Designing a minibinder against a Ralstonia oxygenase

The target is a 2OG-Fe(II) oxygenase from Ralstonia, possibly one domain of a larger protein. The site comprises a short helix and a strand near its N-terminus, together with neighbouring loops and strands.

Target sequence: MPTASWPDLLPVELVHPPWWASCDEFLPPNEFELVREAALADPAAYRPSAVLNAAGGGVEFDIRRSRVRYDEPTIAALFEERLLACADNIFERLRIAPFPVQRLEVQLTVTGHGEFFKVHNDNTHAQLRTRRVTFIYYFHREPKTFEGGDLRLYASRTDGRRWRETTDFVDIAPVQNRLIVFPSFLMHELRPVSVPSGRMEDGRFTVNGWFHS

Starting minibinder, 67 residues: MIKFKDSDGNIVVPKPKEFSKEEIELIKKRLKRFGDFEEVKPLGLENNIIYLIIDGMPFQLNLRKRK

A model of the two together, with the target as the first chain:
């Protein structure tokens, strides 16, 4: 153990552990059924998911594979109401200093057979910098017809330029009617989903998005 | 309870250290390269790692000798 003064040492990285809050049985039964019905009302409205890179946005099947719907107004309105009503509690549970939520960004996502999302965070790209808190709400048909699809949430490190994962993580299961929230800078991935039927309606569904500052 | 972990994922209970006002200001200066932070509360120092609470969340600041 050096007795030397730490002020002579150089700061090399900052590390944050995995960090999240959860709420099981997030929606009452009538609202849960509304979400399920709305998610399946127009299967053709889902499009291949995109990622942002140096060249702009695009579909990158080697990095992310899922289908997303951006414009379902029933689900968007419900989640805006519910999540804004509990924003202070969410910030308290995450121990984040409260901020005025300027916007809630909401997506509806289905992940089918063999689909995934490789490790990333949600706010590194300049266009996404206002994303402060990520939320993920899980639902699926009963009985469950898929396997896998855990959220892997990493302890994350930064050298001041980028966040990157470490080897320390937790896996969080896609439990029916569960809400998960975490700081958007944390590195995470979607573990592959197995849907033996190959049918979209048998996949892993989420309502997911971000609290924007 | 806020938990700290080492680089191998093991839970760490940092050796407590009282940081002087001068030390806290230096830590804040060193943190600038990593982001803009408002509240900084250093808790301990062990194995060239400062364990601290920044804006309510647990962080570890890894330090290295020059060279």
């Amino acid at each position: 153990m050096p007795t030397a003064s730490w002020p002579d040492l150089l700061p090399v990285e900052l590390v944050h552990p995995p960090w999240w809050a959860s709420c099981d049985e997030f929606l009452p039964p009538n609202e849960f059924e509304l979400v399920r019905e709305a998610a399946l009302a127009d299967p053709a409205a889902y499009r291949p998911s995109a990622v942002l890179n140096a060249a702009g946005g695009g579909v990158e099947f080697d990095i992310r594979r899922s289908r997303v719907r951006y414009d379902e107004p029933t689900i968007a309105a419900l989640f805006e109401e519910r999540l804004l009503a509990c924003a202070d509690n969410i910030f308290e549970r995450l121990r984040i200093a409260p901020f005025p939520v300027q916007r809630l960004e909401v997506q509806l996502t289905v992940t089918g057979h063999g689909e995934f999302f490789k490790v990333h965070n949600d706010n590194t790209h300049a266009q996404l910098r206002t994303r402060r808190v990520t939320f993920i709400y899980y639902f699926h048909r009963e009985p469950k017809t898929f396997e896998g699809g855990d959220l892997r949430l990493y302890a994350s490190r930064t050298d001041g330029r980028r966040w990157r994962e470490t080897t320390d993580f937790v896996d969080i299961a896609p439990v029916q009617n569960r809400l998960i929230v975490f700081p958007s800078f944390l590195m995470h991935e979607l573990r592959p989903v197995s849907v033996p039927s190959g049918r979209m309606e048998d996949g892993r569904f989420t309502v997911n998005g971000w609290f924007h500052s | 309870m806020i938990k700290f972990k080492d680089s191998d994922g093991n839970i760490v209970v940092p050796k407590p250290k009282e940081f002087s006002k001068e030390e806290i200001e230096l830590i804040k200066k060193r943190l600038k390269r990593f982001g803009d932070f408002e509240e900084v509360k250093p808790l301990g120092l062990e194995n060239n790692i400062i364990y601290l609470i920044i804006d309510g969340m647990p962080f570890q600041l890894n330090l290295r000798k020059r060279k």

All structures and judgments of binding here come from computation, not experiment. The binder's third strand pairs with the target backbone between Leu10 and Val15, while its helix lies over target Trp6, Pro11 and Leu14. Each variant makes substitutions in the incumbent, the best binder design so far.

What does Glu23→Gly/Leu26→Gln/Phe34→Met/Arg64→Tyr do? It gives a far poorer predicted binder, with no reliable placement on the target. Binder Glu23 and Leu26 originally contact target Trp6, and binder Phe34 covers the target strand. Removing these side chains and putting flexible glycine in a helix could both contribute.

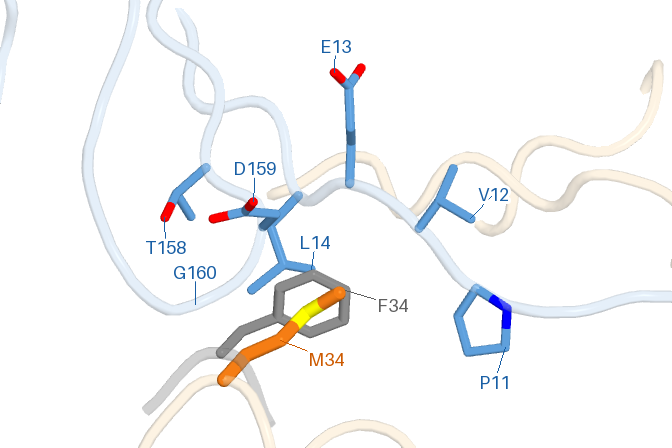
Phe34→Met, with the old side chain gray, the new one orange, and target residues including Pro11, Leu14 and Thr158 blue. The close-ups each come from a single predicted structure, whose polar contacts are dashed; the text counts only contacts that most of the models share.

How does Phe19→Asn/Arg33→Tyr/Phe34→His/Arg64→Leu fare? It is expected to hurt greatly, and the modelled complex is uncertain. The incumbent's Arg33 hydrogen-bonds to the backbone of target Pro11 and Asp159. Tyrosine may be unable to reproduce that bridge, while histidine offers a smaller, more polar ring at position 34.

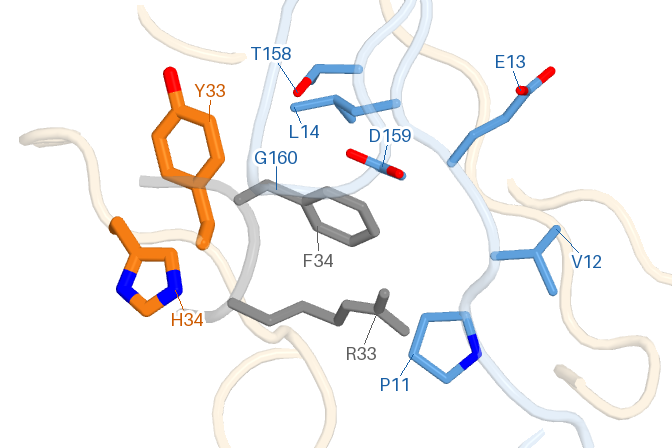
Phe34→His and Arg33→Tyr, overlaid on the earlier design's pose, near target Pro11, Leu14 and Asp159.

What about Glu23→Phe/Arg64→Phe? This variant is a much poorer predicted binder and cannot be placed with confidence. Phenylalanine cannot supply Glu23's hydrogen bond to target Trp6, a plausible cost, though either substitution could be responsible.

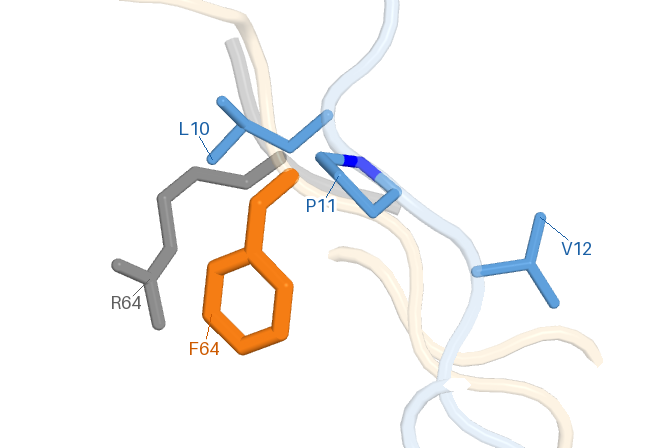
Arg64→Phe beside target Leu10, Pro11 and Val12.

What follows from Arg30→Ala/Arg64→Leu? The pair is expected to hurt. Alanine still touches target Pro11 but loses arginine's hydrogen bonds to the backbone of target Pro7 and Leu9. Binder Leu64 preserves the backbone pairing with target Leu10 and contact with Val12, so position 30 seems the likelier cause.

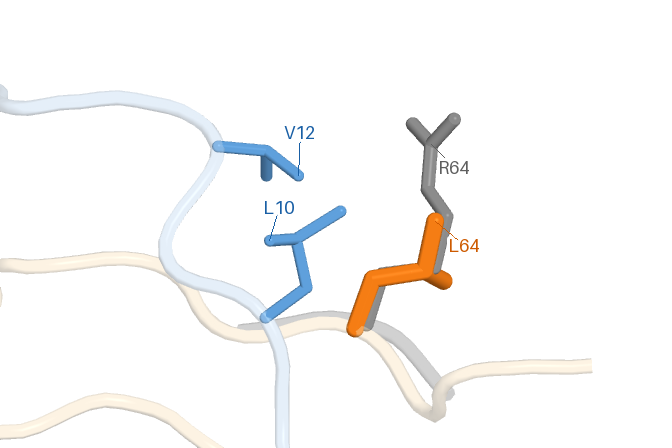
Arg64→Leu beside target Leu10 and Val12.

Does Met57→Asn/Phe59→Ile change the picture? It makes a poorer predicted binder. Polar Asn57 stays against target His16 but no longer reaches Phe185, while Ile59 keeps target Leu14 and His16 with a smaller side chain. New contacts appear elsewhere, but binder Lys5 loses its salt bridge to target Asp168. Thinner hydrophobic coverage may explain the decline.

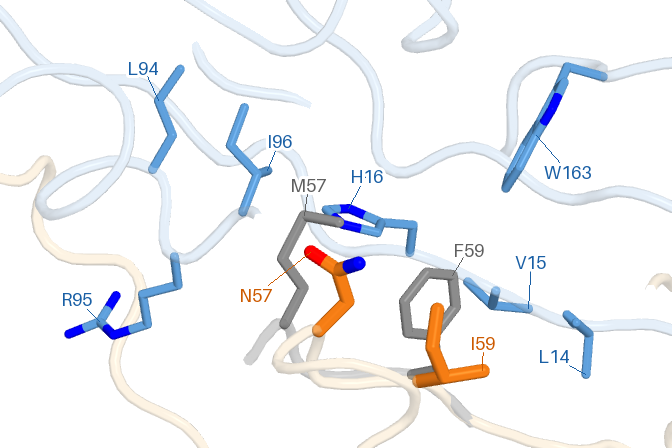
Met57→Asn and Phe59→Ile near target Leu14, His16, Ile96 and Trp163.

How does Lys17→Val/Arg30→Phe/Gln60→Trp/Arg64→Leu compare? It is expected to hurt, and the binder shifts on the target. Trp60 lies against target Val15, Pro17 and Ala155, and binder Phe30 against target Pro11 through Glu13. However, Arg30's hydrogen bonds disappear again, as does binder Arg33's bond to target Asp159. The added aromatic contact apparently does not compensate.

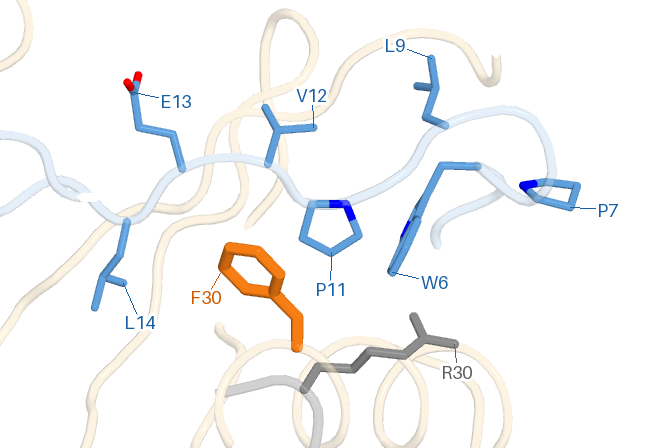
Arg30→Phe with target residues including Pro7, Leu9, Pro11 and Glu13.

What happens with Phe4→Tyr/Asn62→His? The result is a better predicted binder and becomes the incumbent. Tyr4 reaches target Pro17, whereas phenylalanine had no consistent partner. His62 keeps the backbone pairing with target Val12 and Glu13, giving up a separate hydrogen bond to Glu13 while gaining contact with Val15. Binder Met1, Lys5 and Ile11 now meet target Val170, Trp19 and Arg95 respectively, although the Lys5 salt bridge goes. The broader interface may be the benefit, but neither substitution can be credited alone.

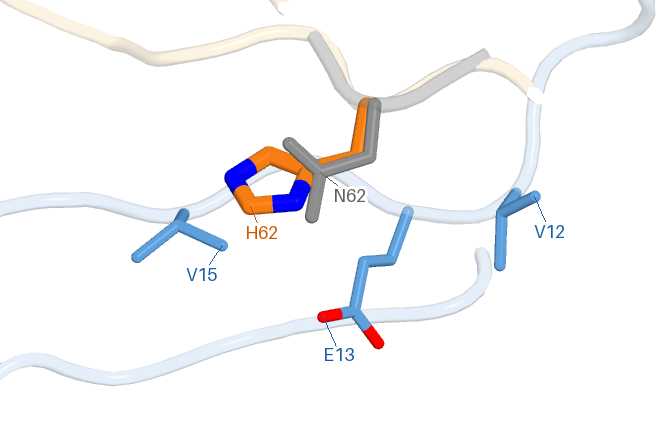
Asn62→His beside target Val12, Glu13 and Val15.

Where does Gln60→Met/His62→Gln lead? To a poorer predicted binder than the new incumbent. Strand pairing survives and Met60 still touches target Val15, but Gln62 does not. Binder Met1, Tyr4 and Lys5 also lose their contacts with target Val170, Pro17 and Trp19, suggesting a cost beyond the substituted positions.

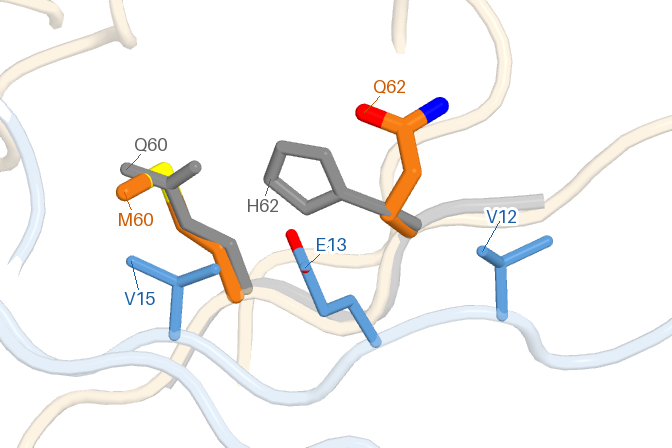
His62→Gln and Gln60→Met with target Val12, Glu13 and Val15.

What is the effect of Phe34→Tyr/Pro58→Arg? It is expected to hurt severely. Tyr34 gains a hydrogen bond to the backbone of target Glu13 but leaves Pro11 and Val12, and neighbouring binder Arg33 loses its hold on target Pro11. Arg58 gives up target His16 and Pro17 and brings positive charge near target Arg95. Disturbed helix packing and charge repulsion are both plausible causes.

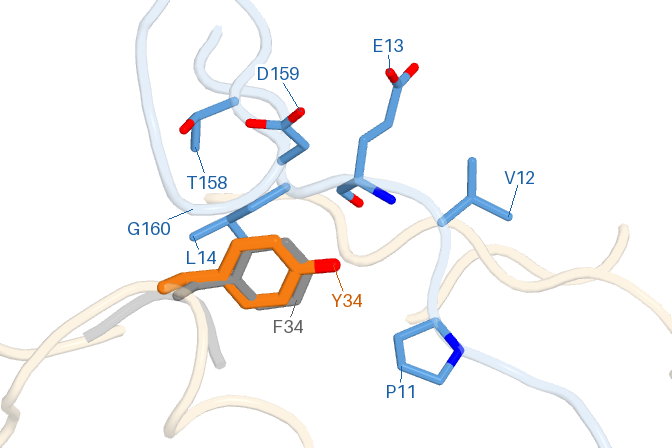
Phe34→Tyr among target Pro11 through Leu14 and Thr158 through Gly160.

And Leu45→Phe/His62→Val? Predicted binding is essentially unchanged, so the incumbent stays. Phe45 meets target Trp6 as leucine did. Valine, which suits strands, keeps the backbone pairing without touching target Val15, so that contact may be dispensable, unless Phe45 offsets its loss.

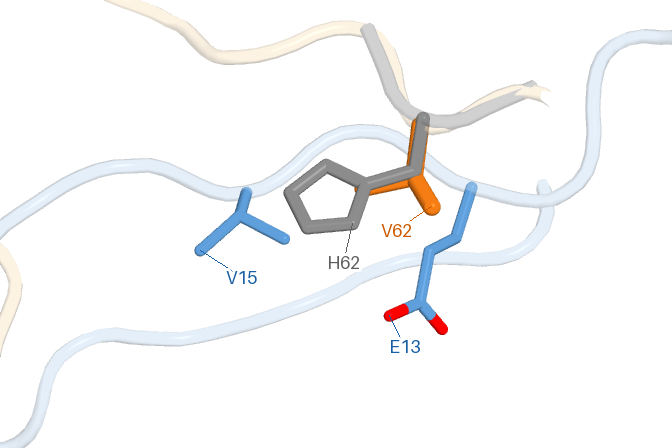
His62→Val beside target Glu13 and Val15.

How does Tyr4→Glu/Met57→Phe/Leu61→Glu/His62→Lys turn out? It is a far poorer predicted binder, without a dependable binding arrangement. In the incumbent, Leu61 rests against target Leu14, where a charged glutamate would probably be costly to bury. The variant also removes the ring beside target Pro17 and puts a rigid ring where flexible Met57 fits among target His16, Ile96, Pro183 and Phe185.

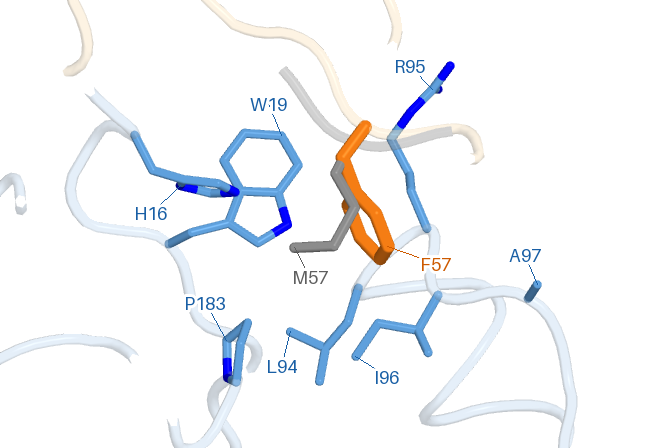
Met57→Phe, overlaid on the earlier design's pose, near target His16, Ile96 and Pro183.

What comes of Phe34→Tyr/Leu63→Ile? This pair is expected to hurt a great deal. Tyr34 again bonds to the backbone of target Glu13, and binder Arg33 again loses target Pro11, hinting that the extra hydroxyl unsettles this region. Ile63, branched closer to the backbone than leucine, keeps target Leu9 and Leu10 but misses Trp6 and Pro11.

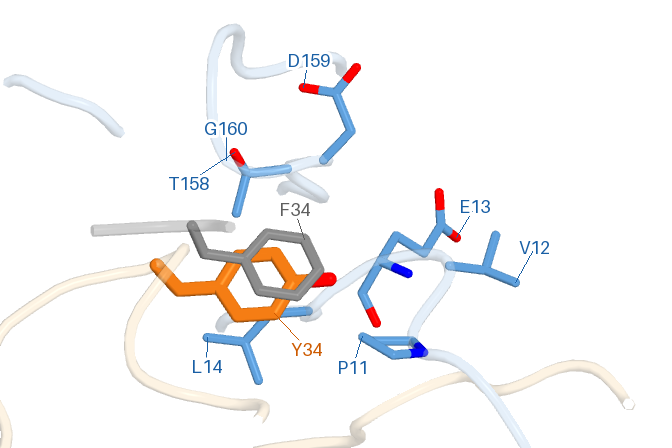
Phe34→Tyr with target residues including Pro11, Glu13 and Gly160.

What does Phe19→Val/Glu23→Lys/Leu63→Ser/Arg66→Met produce? A much poorer predicted binder. Lys23 only grazes target Trp6, without glutamate's hydrogen bond, and small, polar Ser63 retains only target Leu9. Met66 adds backbone pairing with target Asp8, but this seems insufficient to repay the lost coverage of Trp6 and its neighbours.

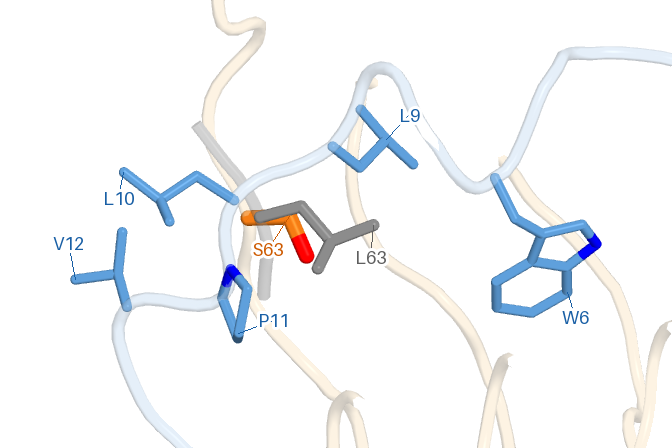
Leu63→Ser near target Trp6 and Leu9 through Val12.

How about Gln60→Lys/Leu61→Met? These substitutions are expected to hurt. Lys60 keeps its backbone hydrogen bond to target Val15 but no longer nestles against that residue, while Met61 retains target Leu14 and adds Pro11. Binder Met1 and Met57 lose target Val170 and Ile96 respectively. These mixed changes do not identify a clear cause.

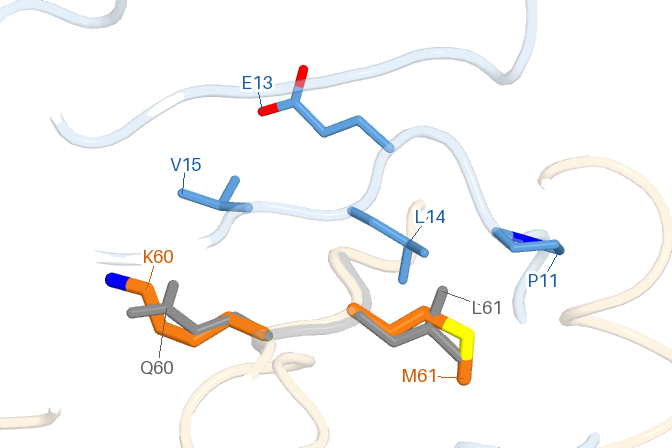
Gln60→Lys and Leu61→Met with target Pro11, Glu13, Leu14 and Val15.

What happens with Lys17→Tyr/Leu45→Phe/Ile54→Leu/Pro58→Tyr? The combination is expected to help and replaces the incumbent. Tyr17 rests against target Trp6, which lysine scarcely reached, and Phe45 spans target Trp6 and Leu9. Leu54 preserves contact with target Leu14. Tyr58 keeps target Pro17 and Trp19 and adds a hydrogen bond from its backbone to target His16, perhaps because replacing proline frees a backbone NH. Binder Tyr4 also spreads onto target Pro18 and Trp19. Fuller aromatic coverage at both ends of the site may explain the gain, though no substitution is isolated.

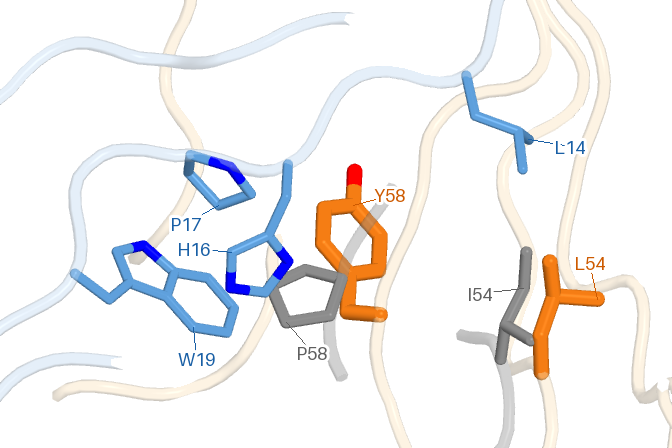
Pro58→Tyr and Ile54→Leu near target Leu14, His16, Pro17 and Trp19.

This variant is the best overall, a far better predicted binder than the start, with a confidently modelled interface. It carries Phe4→Tyr/Lys17→Tyr/Leu45→Phe/Ile54→Leu/Pro58→Tyr/Asn62→His.

Final sequence: MIKYKDSDGNIVVPKPYEFSKEEIELIKKRLKRFGDFEEVKPLGFENNIIYLILDGMYFQLHLRKRK

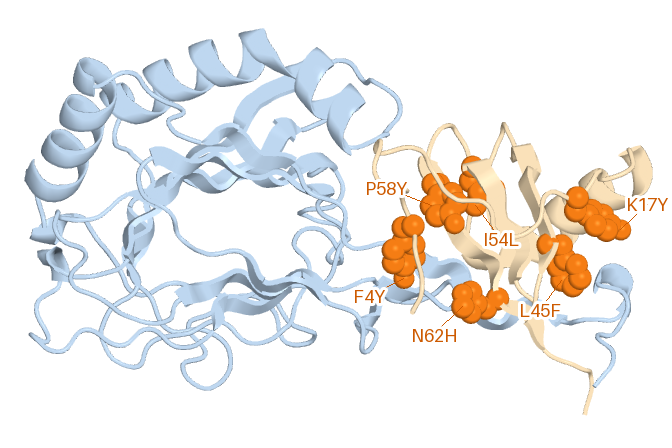
The whole final complex, with the target pale blue, the binder pale orange and side chains that differ from the start as orange spheres.

The predictions favor a binder that pairs its backbone at positions 60, 62 and 64 with the target strand and covers the adjacent nonpolar surface. Because substitutions come in groups, individual preferences remain inferences. On the binder helix, Phe34 supplies a nonpolar ring, Arg30 and Arg33 donate hydrogen bonds to target backbone, and Glu23 bonds to target Trp6. On the binder strand, Met57, Phe59, Leu61 and Leu63 provide hydrophobic contact, Gln60 is best retained, and position 62 appears to accept histidine or valine. Aromatics at binder positions 17 and 45 suit target Trp6, while tyrosines at 4 and 58 suit the target's Pro17 to Trp19 loop.

The predictions disfavor variants that replace binder Phe34, even with tyrosine, remove the helix's hydrogen-bonding side chains, or shrink or reshape Leu63. They also argue against charge beside target Leu14 and arginine at binder position 58, near target Arg95. A new hydrogen bond or larger ring appears worthwhile only when the central contacts survive.